# Side-chain swaps in a nanobody against a tyrosine-protein phosphatase

The target is a tyrosine-protein phosphatase from Lactobacillales.

Target sequence: MIDLHCHILPNIDDGPDSVAAAVAMAKKAVNQGIQHVLCTPHYNDKYHNKKNEIISAVDELQFILDDKKIPLKLYEGQEVRIFRELEEAIARDEILFADVTDRYLLVEFPSDEIPIYAERLMYDLRVKEIVPIIVHPERNRGFQKDTEAIYSFLSMGCLAQLTAPSLIGRFGKEVQKLSHHFVANHIVQMIASDAHGINKRNFYLKEAYQYVARHFGHDLVHDMKEVSRSIINGDEVSFTPYK

Starting nanobody, numbered sequentially along the chain: QVQLVESGGGLVQAGGSLRLSCAASGRLVSRNTVGWYRQAPGKQRELVAAISRSGRTKYGDFVKGRFTISRGNAKNTVYLQMNSLSVEDTAVYYCAASRGYISSSGAVIFDDYVYWGQGTQVTVSS

The predicted pose of the binder on its target:
Amino acid sequence: MIDLHCHILPNIDDGPDSVAAAVAMAKKAVNQGIQHVLCTPHYNDKYHNKKNEIISAVDELQFILDDKKIPLKLYEGQEVRIFRELEEAIARDEILFADVTDRYLLVEFPSDEIPIYAERLMYDLRVKEIVPIIVHPERNRGFQKDTEAIYSFLSMGCLAQLTAPSLIGRFGKEVQKLSHHFVANHIVQMIASDAHGINKRNFYLKEAYQYVARHFGHDLVHDMKEVSRSIINGDEVSFTPYK
Amino acid sequence: QVQLVESGGGLVQAGGSLRLSCAASGRLVSRNTVGWYRQAPGKQRELVAAISRSGRTKYGDFVKGRFTISRGNAKNTVYLQMNSLSVEDTAVYYCAASRGYISSSGAVIFDDYVYWGQGTQVTVSS
């Protein structure tokens, strides 16, 4: 199982504040059946971790996990808060993609809006053959108020990622209902944990896949897992993202 | 569509030196663990040296301090400085890159996707 969204790196963002806490998260991921984690620290107004600092942090945590015999493979990534100059930052090599071929980019919208410039920026990224992955749209107030707004991004070739606890009701019934709708209509192509710890903001990825199996069948679980594998490897996604 | 390109091979006399380079399109070298491997005719491919993204290194036992792996300042090139070459170092040298790591036991761990170059010939004459 692959988790494409996890705040597991210690002392880098609002995830764990110690190596011990990061190790506890890694053990929890293994217990969830997760074998591969894309480490995605925030890149936003509060956290400005440089690309090489993230890469080094991943290597150092991987070394610690290997020494402790914890069978979890770590990958460097980033959760990038959308901003007007994102395309320029990419051109300056400041942004870390999910894959080594710089195809897939995790993009977070502000929690309370869909920025006016977002559609044009996402289109411009698609022209450059970058595939934005809009993360946790079910937790964005703009998409909550207007669920149809996501389709403009999907129609240009963006993907969307659901947060596992949303689907199983950990963020309340309204978020769960929207999450179910997004899965049912193939609005989201993948599920990830967005885990920040083992107490609050835990993984729940196993439970989310069990929910998908129960309500939509095992074939959709297989398809979502294949999408996650394709993204971390930089392969083209064959799953239709729209409808 | 990612390609690794080796350069710097050629003919050298025993006791001489060569510097091999491994470069890639995109950011493949800076994002990955990179290894140099060699294969002589009739032999299996063997590890020469590897460098992780954070700069950890591993050398094959036969290297015995003669070779040094490093990353360039631009970080999208990896070098293998080979000194004190002997006839036994004659082989095709390959660059490989993977989203792997170098373990605490010194094992070079590649994941399922390994990118290989086409190789560069190194020939050491006596």

Every structure and outcome here is a computational prediction, not a laboratory measurement.

## 1. Positions 56 and 104

Q: What happens when the nanobody takes two swaps, Arg56 to Gln in CDR2 and Ser104 to Phe in CDR3?

A: The variant ranks worse than the starting design, which remains the template for further swaps. Arg56 forms a salt bridge with target Glu60, both original residues lean on target Phe63, and Ser104 also meets target Asp66 and Asp67. The variant cannot be placed reliably, and neither swap can be blamed alone.

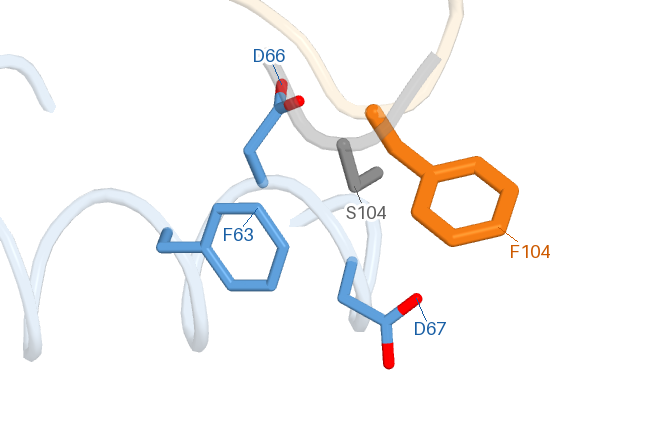
Ser104 to Phe, laid onto the template's pose, with the old side chain gray, the new one orange, and target Phe63, Asp66 and Asp67 blue. Only one of the repeated predictions is pictured each time, with dashes for its possible hydrogen bonds; the text goes by what most predictions agree on, which may be fewer bonds.

## 2. Position 99

Q: How does Arg99 to Val in CDR3 fare?

A: Predicted binding is reduced. Arg99 pairs with target Glu76 and hydrogen-bonds to the target backbone at Glu76, Ala98 and Ile232. The variant's pose is uncertain, but a short, nonpolar valine side chain can form none of these bonds, which probably explains the loss.

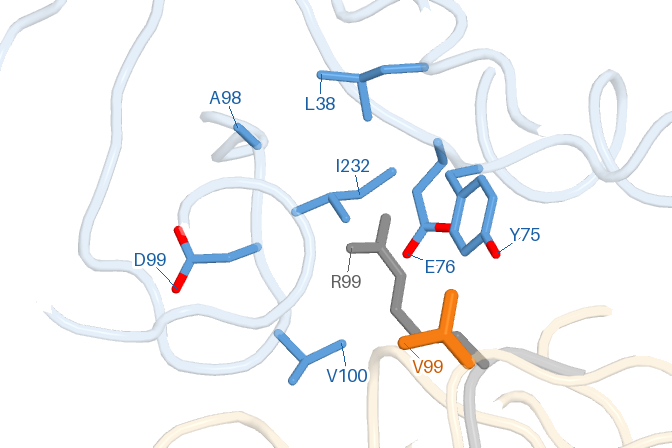
Arg99 to Val, with target Tyr75, Glu76, Ala98 and Ile232.

## 3. Positions 99 and 101

Q: What about Arg99 to Trp with Tyr101 to Arg, both in CDR3?

A: The predicted effect is negative. Tryptophan lacks the charge that Arg99 offers target Glu76, while the other swap removes a ring resting against target Gln62, Asp66 and Lys73. Either could matter, and no dependable pose shows where the new side chains go.

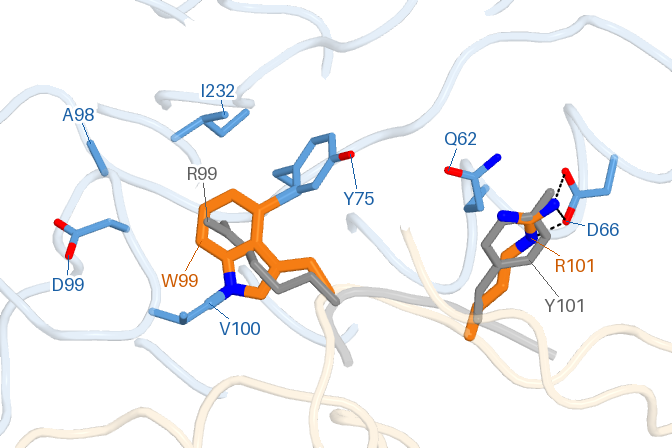
Arg99 to Trp and Tyr101 to Arg, with target Gln62, Asp66, Tyr75 and Val100.

## 4. Positions 31 and 113

Q: What comes of Arg31 to Lys in CDR1 plus Tyr113 to Ala in CDR3?

A: The pair is predicted to weaken binding. Arg31 forms salt bridges with target Glu76 and Asp102 and bonds to the target backbone, while Tyr113 hydrogen-bonds to target Asp235. Lysine keeps the charge but lacks arginine's broad, branched tip. That may be the cost, although the swaps are not separated and the new pose is unresolved.

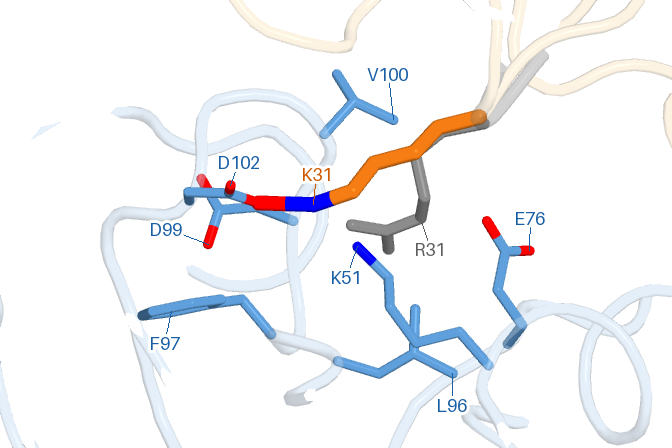
Arg31 to Lys, with target Glu76, Phe97, Asp99 and Asp102.

## 5. Positions 53 and 111

Q: How do Arg53 to Gly in CDR2 and Asp111 to Thr in CDR3 compare with the template?

A: This variant ranks worse. Arg53 pairs with target Asp59 and Glu76 and lies against target Ile55, whereas Asp111 only grazes target Tyr75. Losing the arginine seems the likelier cause, but with two swaps and no trustworthy pose, that remains an inference.

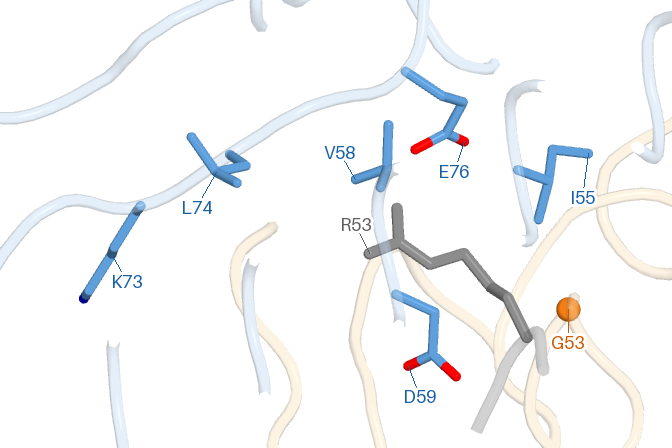
Arg53 to Gly, with target Ile55, Asp59 and Glu76.

## 6. Position 30

Q: What does Ser30 to Val in CDR1 do?

A: It is predicted to boost binding, and the variant becomes the template. Serine only brushes target Ile55, and the more hydrophobic valine holds no consistent contact here, so direct contacts do not explain the gain. Elsewhere, nanobody Arg27 gains contact with target Thr101 and the Asp102 backbone, while nanobody Arg56 loses its salt bridge to target Glu60.

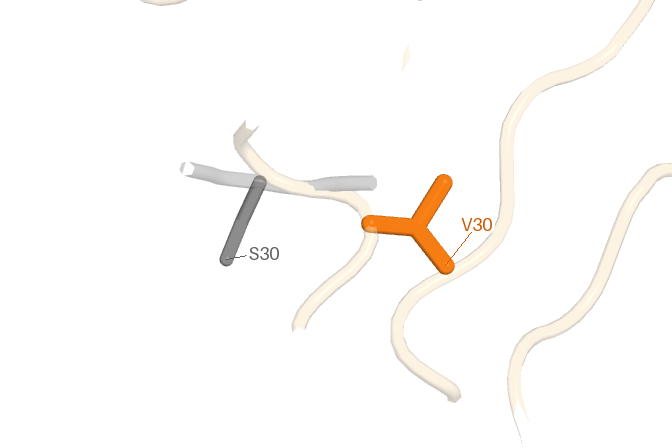
Ser30 to Val, with no target residue near enough to draw.

## 7. Position 104

Q: What is the effect of Ser104 to Tyr in CDR3?

A: Predicted binding is sharply reduced. The small serine sits against Phe63 on a target helix, and with tyrosine the nanobody has no convincing placement. A ring may be too bulky here, which would also fit the earlier variant carrying phenylalanine.

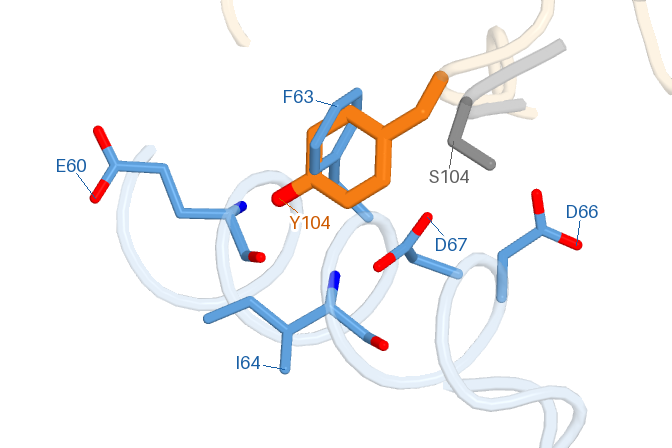
Ser104 to Tyr, laid onto the template's pose, with target Phe63, Asp66 and Asp67.

## 8. Position 99

Q: How does a polar swap, Arg99 to Asn, fare in CDR3?

A: It ranks far worse. Asparagine can donate hydrogen bonds, but it is neutral and probably too short to span target Glu76, Ala98 and Ile232 as arginine does. The pose is again uncertain, yet the valine, tryptophan and asparagine variants together suggest a need for both reach and positive charge.

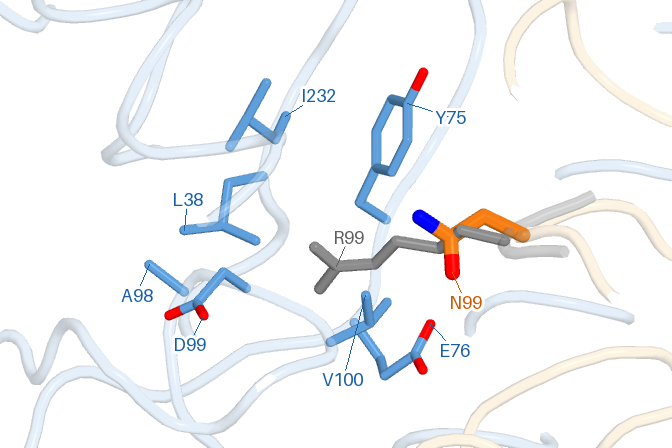
Arg99 to Asn, with target Glu76, Ala98, Asp99 and Ile232.

## 9. Positions 32 and 54

Q: What follows from Asn32 to Leu in CDR1 with Ser54 to Gly in CDR2?

A: Predicted binding is greatly improved, and both swaps enter the template. Leu32, like the asparagine, only skims target Val100. Ser54 touches and hydrogen-bonds to target Asp59, whereas Gly54 bonds to it through the backbone. Nanobody Arg27 also gains a salt bridge with target Asp93. Glycine may ease the loop's fit, and leucine may suit its nonpolar neighbour, but neither can take sole credit.

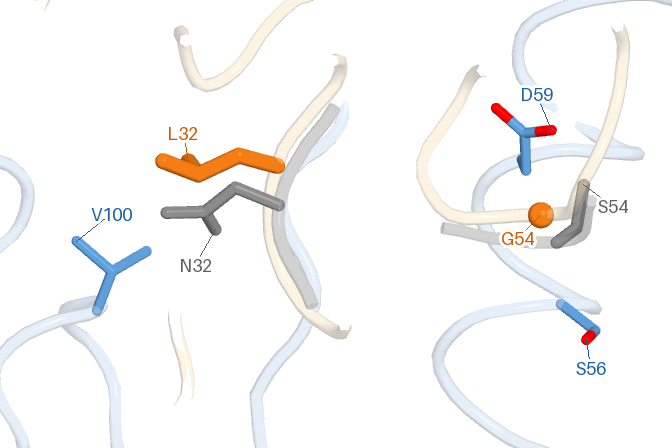
Ser54 to Gly and Asn32 to Leu, with target Ser56, Asp59 and Val100.

## 10. Position 28

Q: Where does Leu28 to Thr in CDR1 rank?

A: It ranks better and is carried forward as the template. Leucine has no lasting target contact in the preceding design, while threonine settles against target Val100. Its shorter side chain, branched close to the backbone, may fit this target loop more neatly.

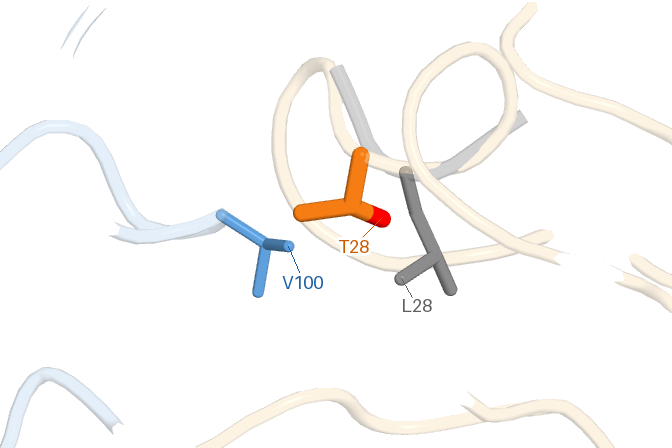
Leu28 to Thr, with target Val100.

## 11. Position 113

Q: What happens with Tyr113 to Ser in CDR3?

A: Predicted binding is essentially unchanged, so the template keeps tyrosine. Tyr113 rests on target Asn233 and hydrogen-bonds to target Asp235, while serine hardly reaches Asn233. Those contacts apparently contribute little.

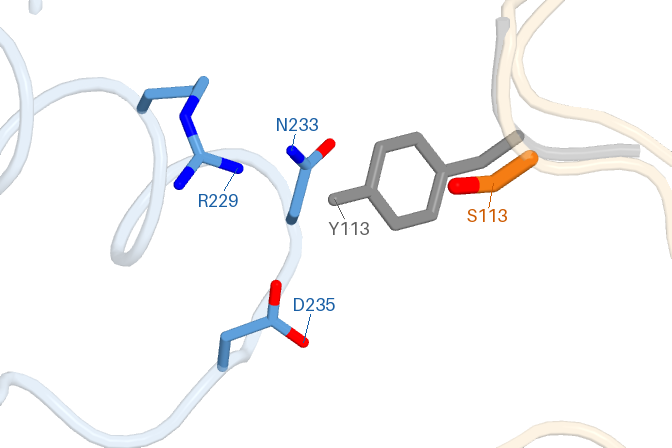
Tyr113 to Ser, with target Arg229, Asn233 and Asp235.

## 12. Position 113

Q: And Tyr113 to Leu?

A: The predicted effect is about neutral, and the template stays. Leucine loses the bond to target Asp235 and makes only glancing contact with target Asn233. This tolerance of polar and nonpolar swaps hints that Arg31 to Lys was the costlier change in variant 4.

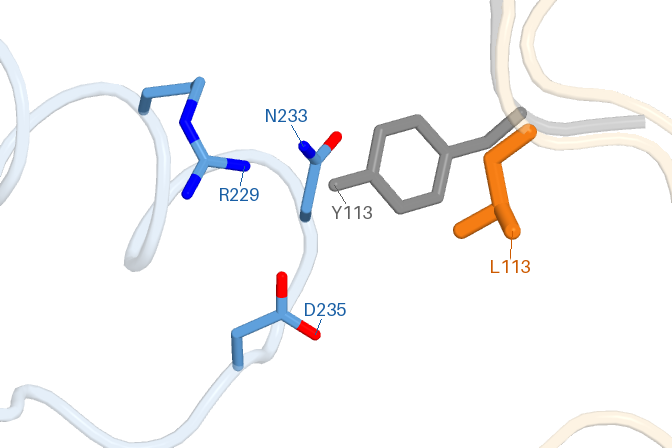
Tyr113 to Leu, with target Arg229, Asn233 and Asp235.

## 13. Position 27

Q: How does Arg27 to Tyr in CDR1 turn out?

A: It is predicted to diminish binding. Arginine forms a salt bridge with target Asp93, whereas tyrosine lies against target Val100 and Thr101. Nanobody Val30 also loses the contact with target Ile55 that it has in this template. The new packing seemingly cannot repay these losses.

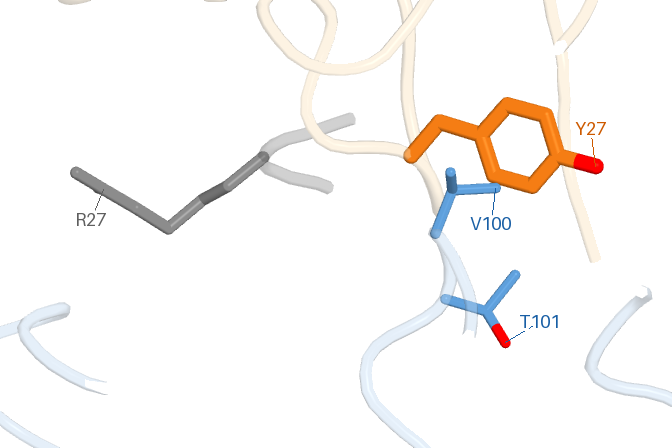
Arg27 to Tyr, with the template laid onto the new pose beside target Val100 and Thr101.

## 14. Position 55

Q: What does Gly55 to Arg do in CDR2?

A: The variant ranks worse. Despite its positive charge, arginine stays at the fringe of target Asp59, as glycine does. Nanobody Lys75 gains a salt bridge with target Asp93, but Val30 slips off target Ile55. The loop may depend on glycine's backbone freedom.

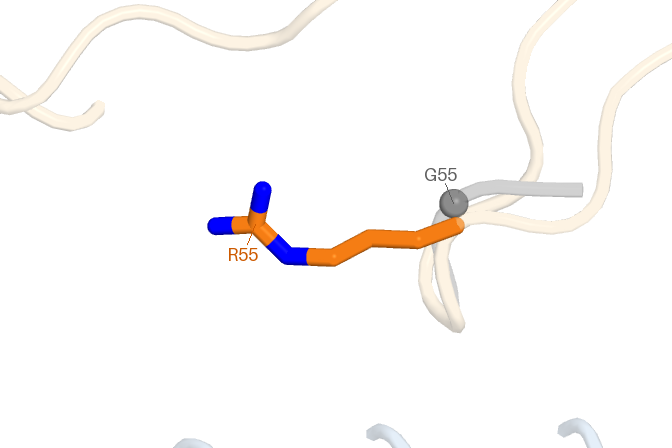
Gly55 to Arg, with no target residue close enough to show.

## 15. Position 54

Q: What is the result of Gly54 to Ala in CDR2?

A: The predicted effect is negative. Alanine touches target Asp59 but loses glycine's backbone hydrogen bond to it. Nanobody Ser52 also loses its bond to Asp59, Arg53 its packing there, and Val30 its contact with target Ile55. Even a methyl group appears to disturb the loop's fit against this helix.

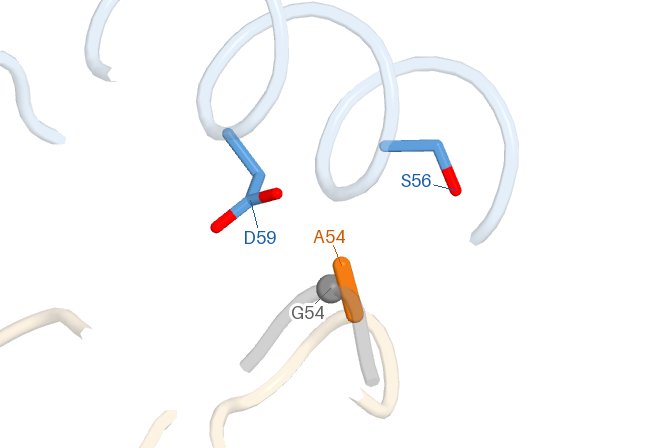
Gly54 to Ala, with target Ser56 and Asp59.

## 16. Positions 53 and 54

Q: How does CDR2 respond to Arg53 to Tyr with Gly54 to Tyr?

A: The pair is predicted to weaken binding greatly. Both rings reach target Ile55, and Tyr54 also meets target Asp59. However, Arg53's salt bridges to target Asp59 and Glu76 vanish, as do the hydrogen bonds from nanobody Ser52 and Gly54 to Asp59. Aromatic bulk looks a poor substitute on this acidic patch, though each swap's share is unknown.

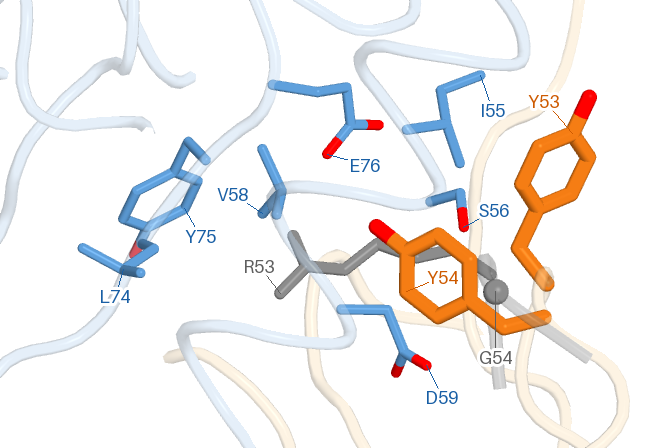
Arg53 to Tyr and Gly54 to Tyr, with target Ile55, Asp59, Leu74 and Glu76.

## 17. Position 103

Q: What about Ser103 to Pro in CDR3?

A: Predicted binding is reduced. Proline presses on target Asp66, which serine scarcely contacts, but neighbouring nanobody Ser104 loses its hydrogen bonds to Asp66 and its contact with target Asp67. Proline's rigid ring probably shifts the loop out of position.

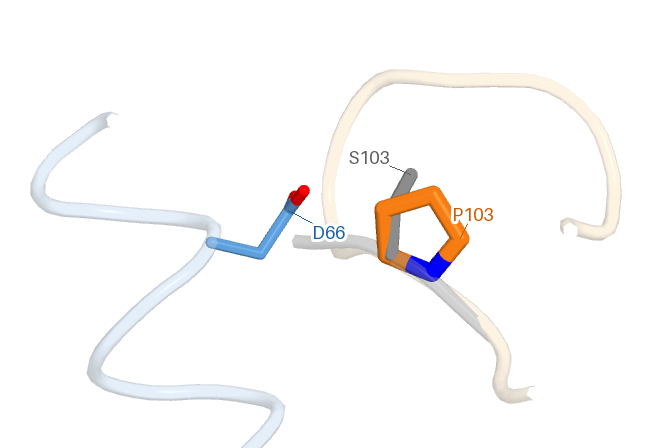
Ser103 to Pro, with target Asp66.

## What this target wants from a binder

The best design is variant 10, which ranks far better than the start and has a confidently predicted interface. It carries Leu28 to Thr, Ser30 to Val, Asn32 to Leu and Ser54 to Gly.

Final sequence: QVQLVESGGGLVQAGGSLRLSCAASGRTVVRLTVGWYRQAPGKQRELVAAISRGGRTKYGDFVKGRFTISRGNAKNTVYLQMNSLSVEDTAVYYCAASRGYISSSGAVIFDDYVYWGQGTQVTVSS

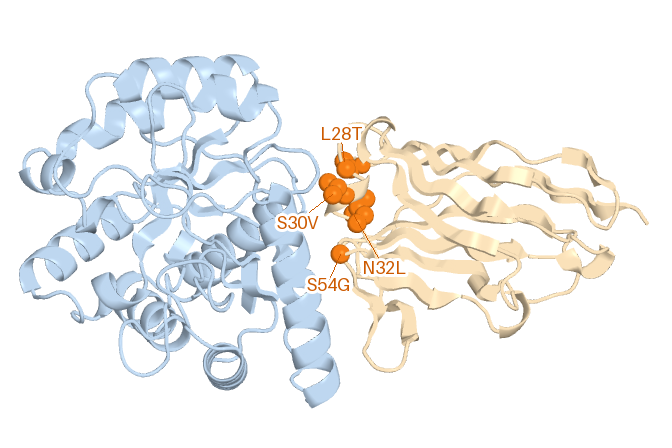
The final complex, with the target pale blue, the nanobody pale orange, and side chains that differ from the start as orange spheres.

The predictions favor arginines facing the target's acidic surface. Nanobody Arg31, Arg53 and Arg99 converge on target Glu76 and also bond to the target backbone, while Arg27 pairs with target Asp93. Single swaps support Arg27 and Arg99 directly, whereas the case for Arg31 and Arg53 rests on contacts and paired swaps.

Around those charges, the predictions favor a close fit. In CDR1, Thr28 and Leu32 offer modest packing against target Val100, as Val30 does against target Ile55. In CDR2, Ser52 and the Gly54 backbone bond to target Asp59, and Arg56 pairs with it. In CDR3, the Tyr101 ring and the small, polar Ser104 meet the target helix around Asp66. Position 113 is forgiving.

They disfavor replacing the anchoring arginines, adding side chains at nanobody positions 54 and 55, and placing proline at 103 or an aromatic ring at 104.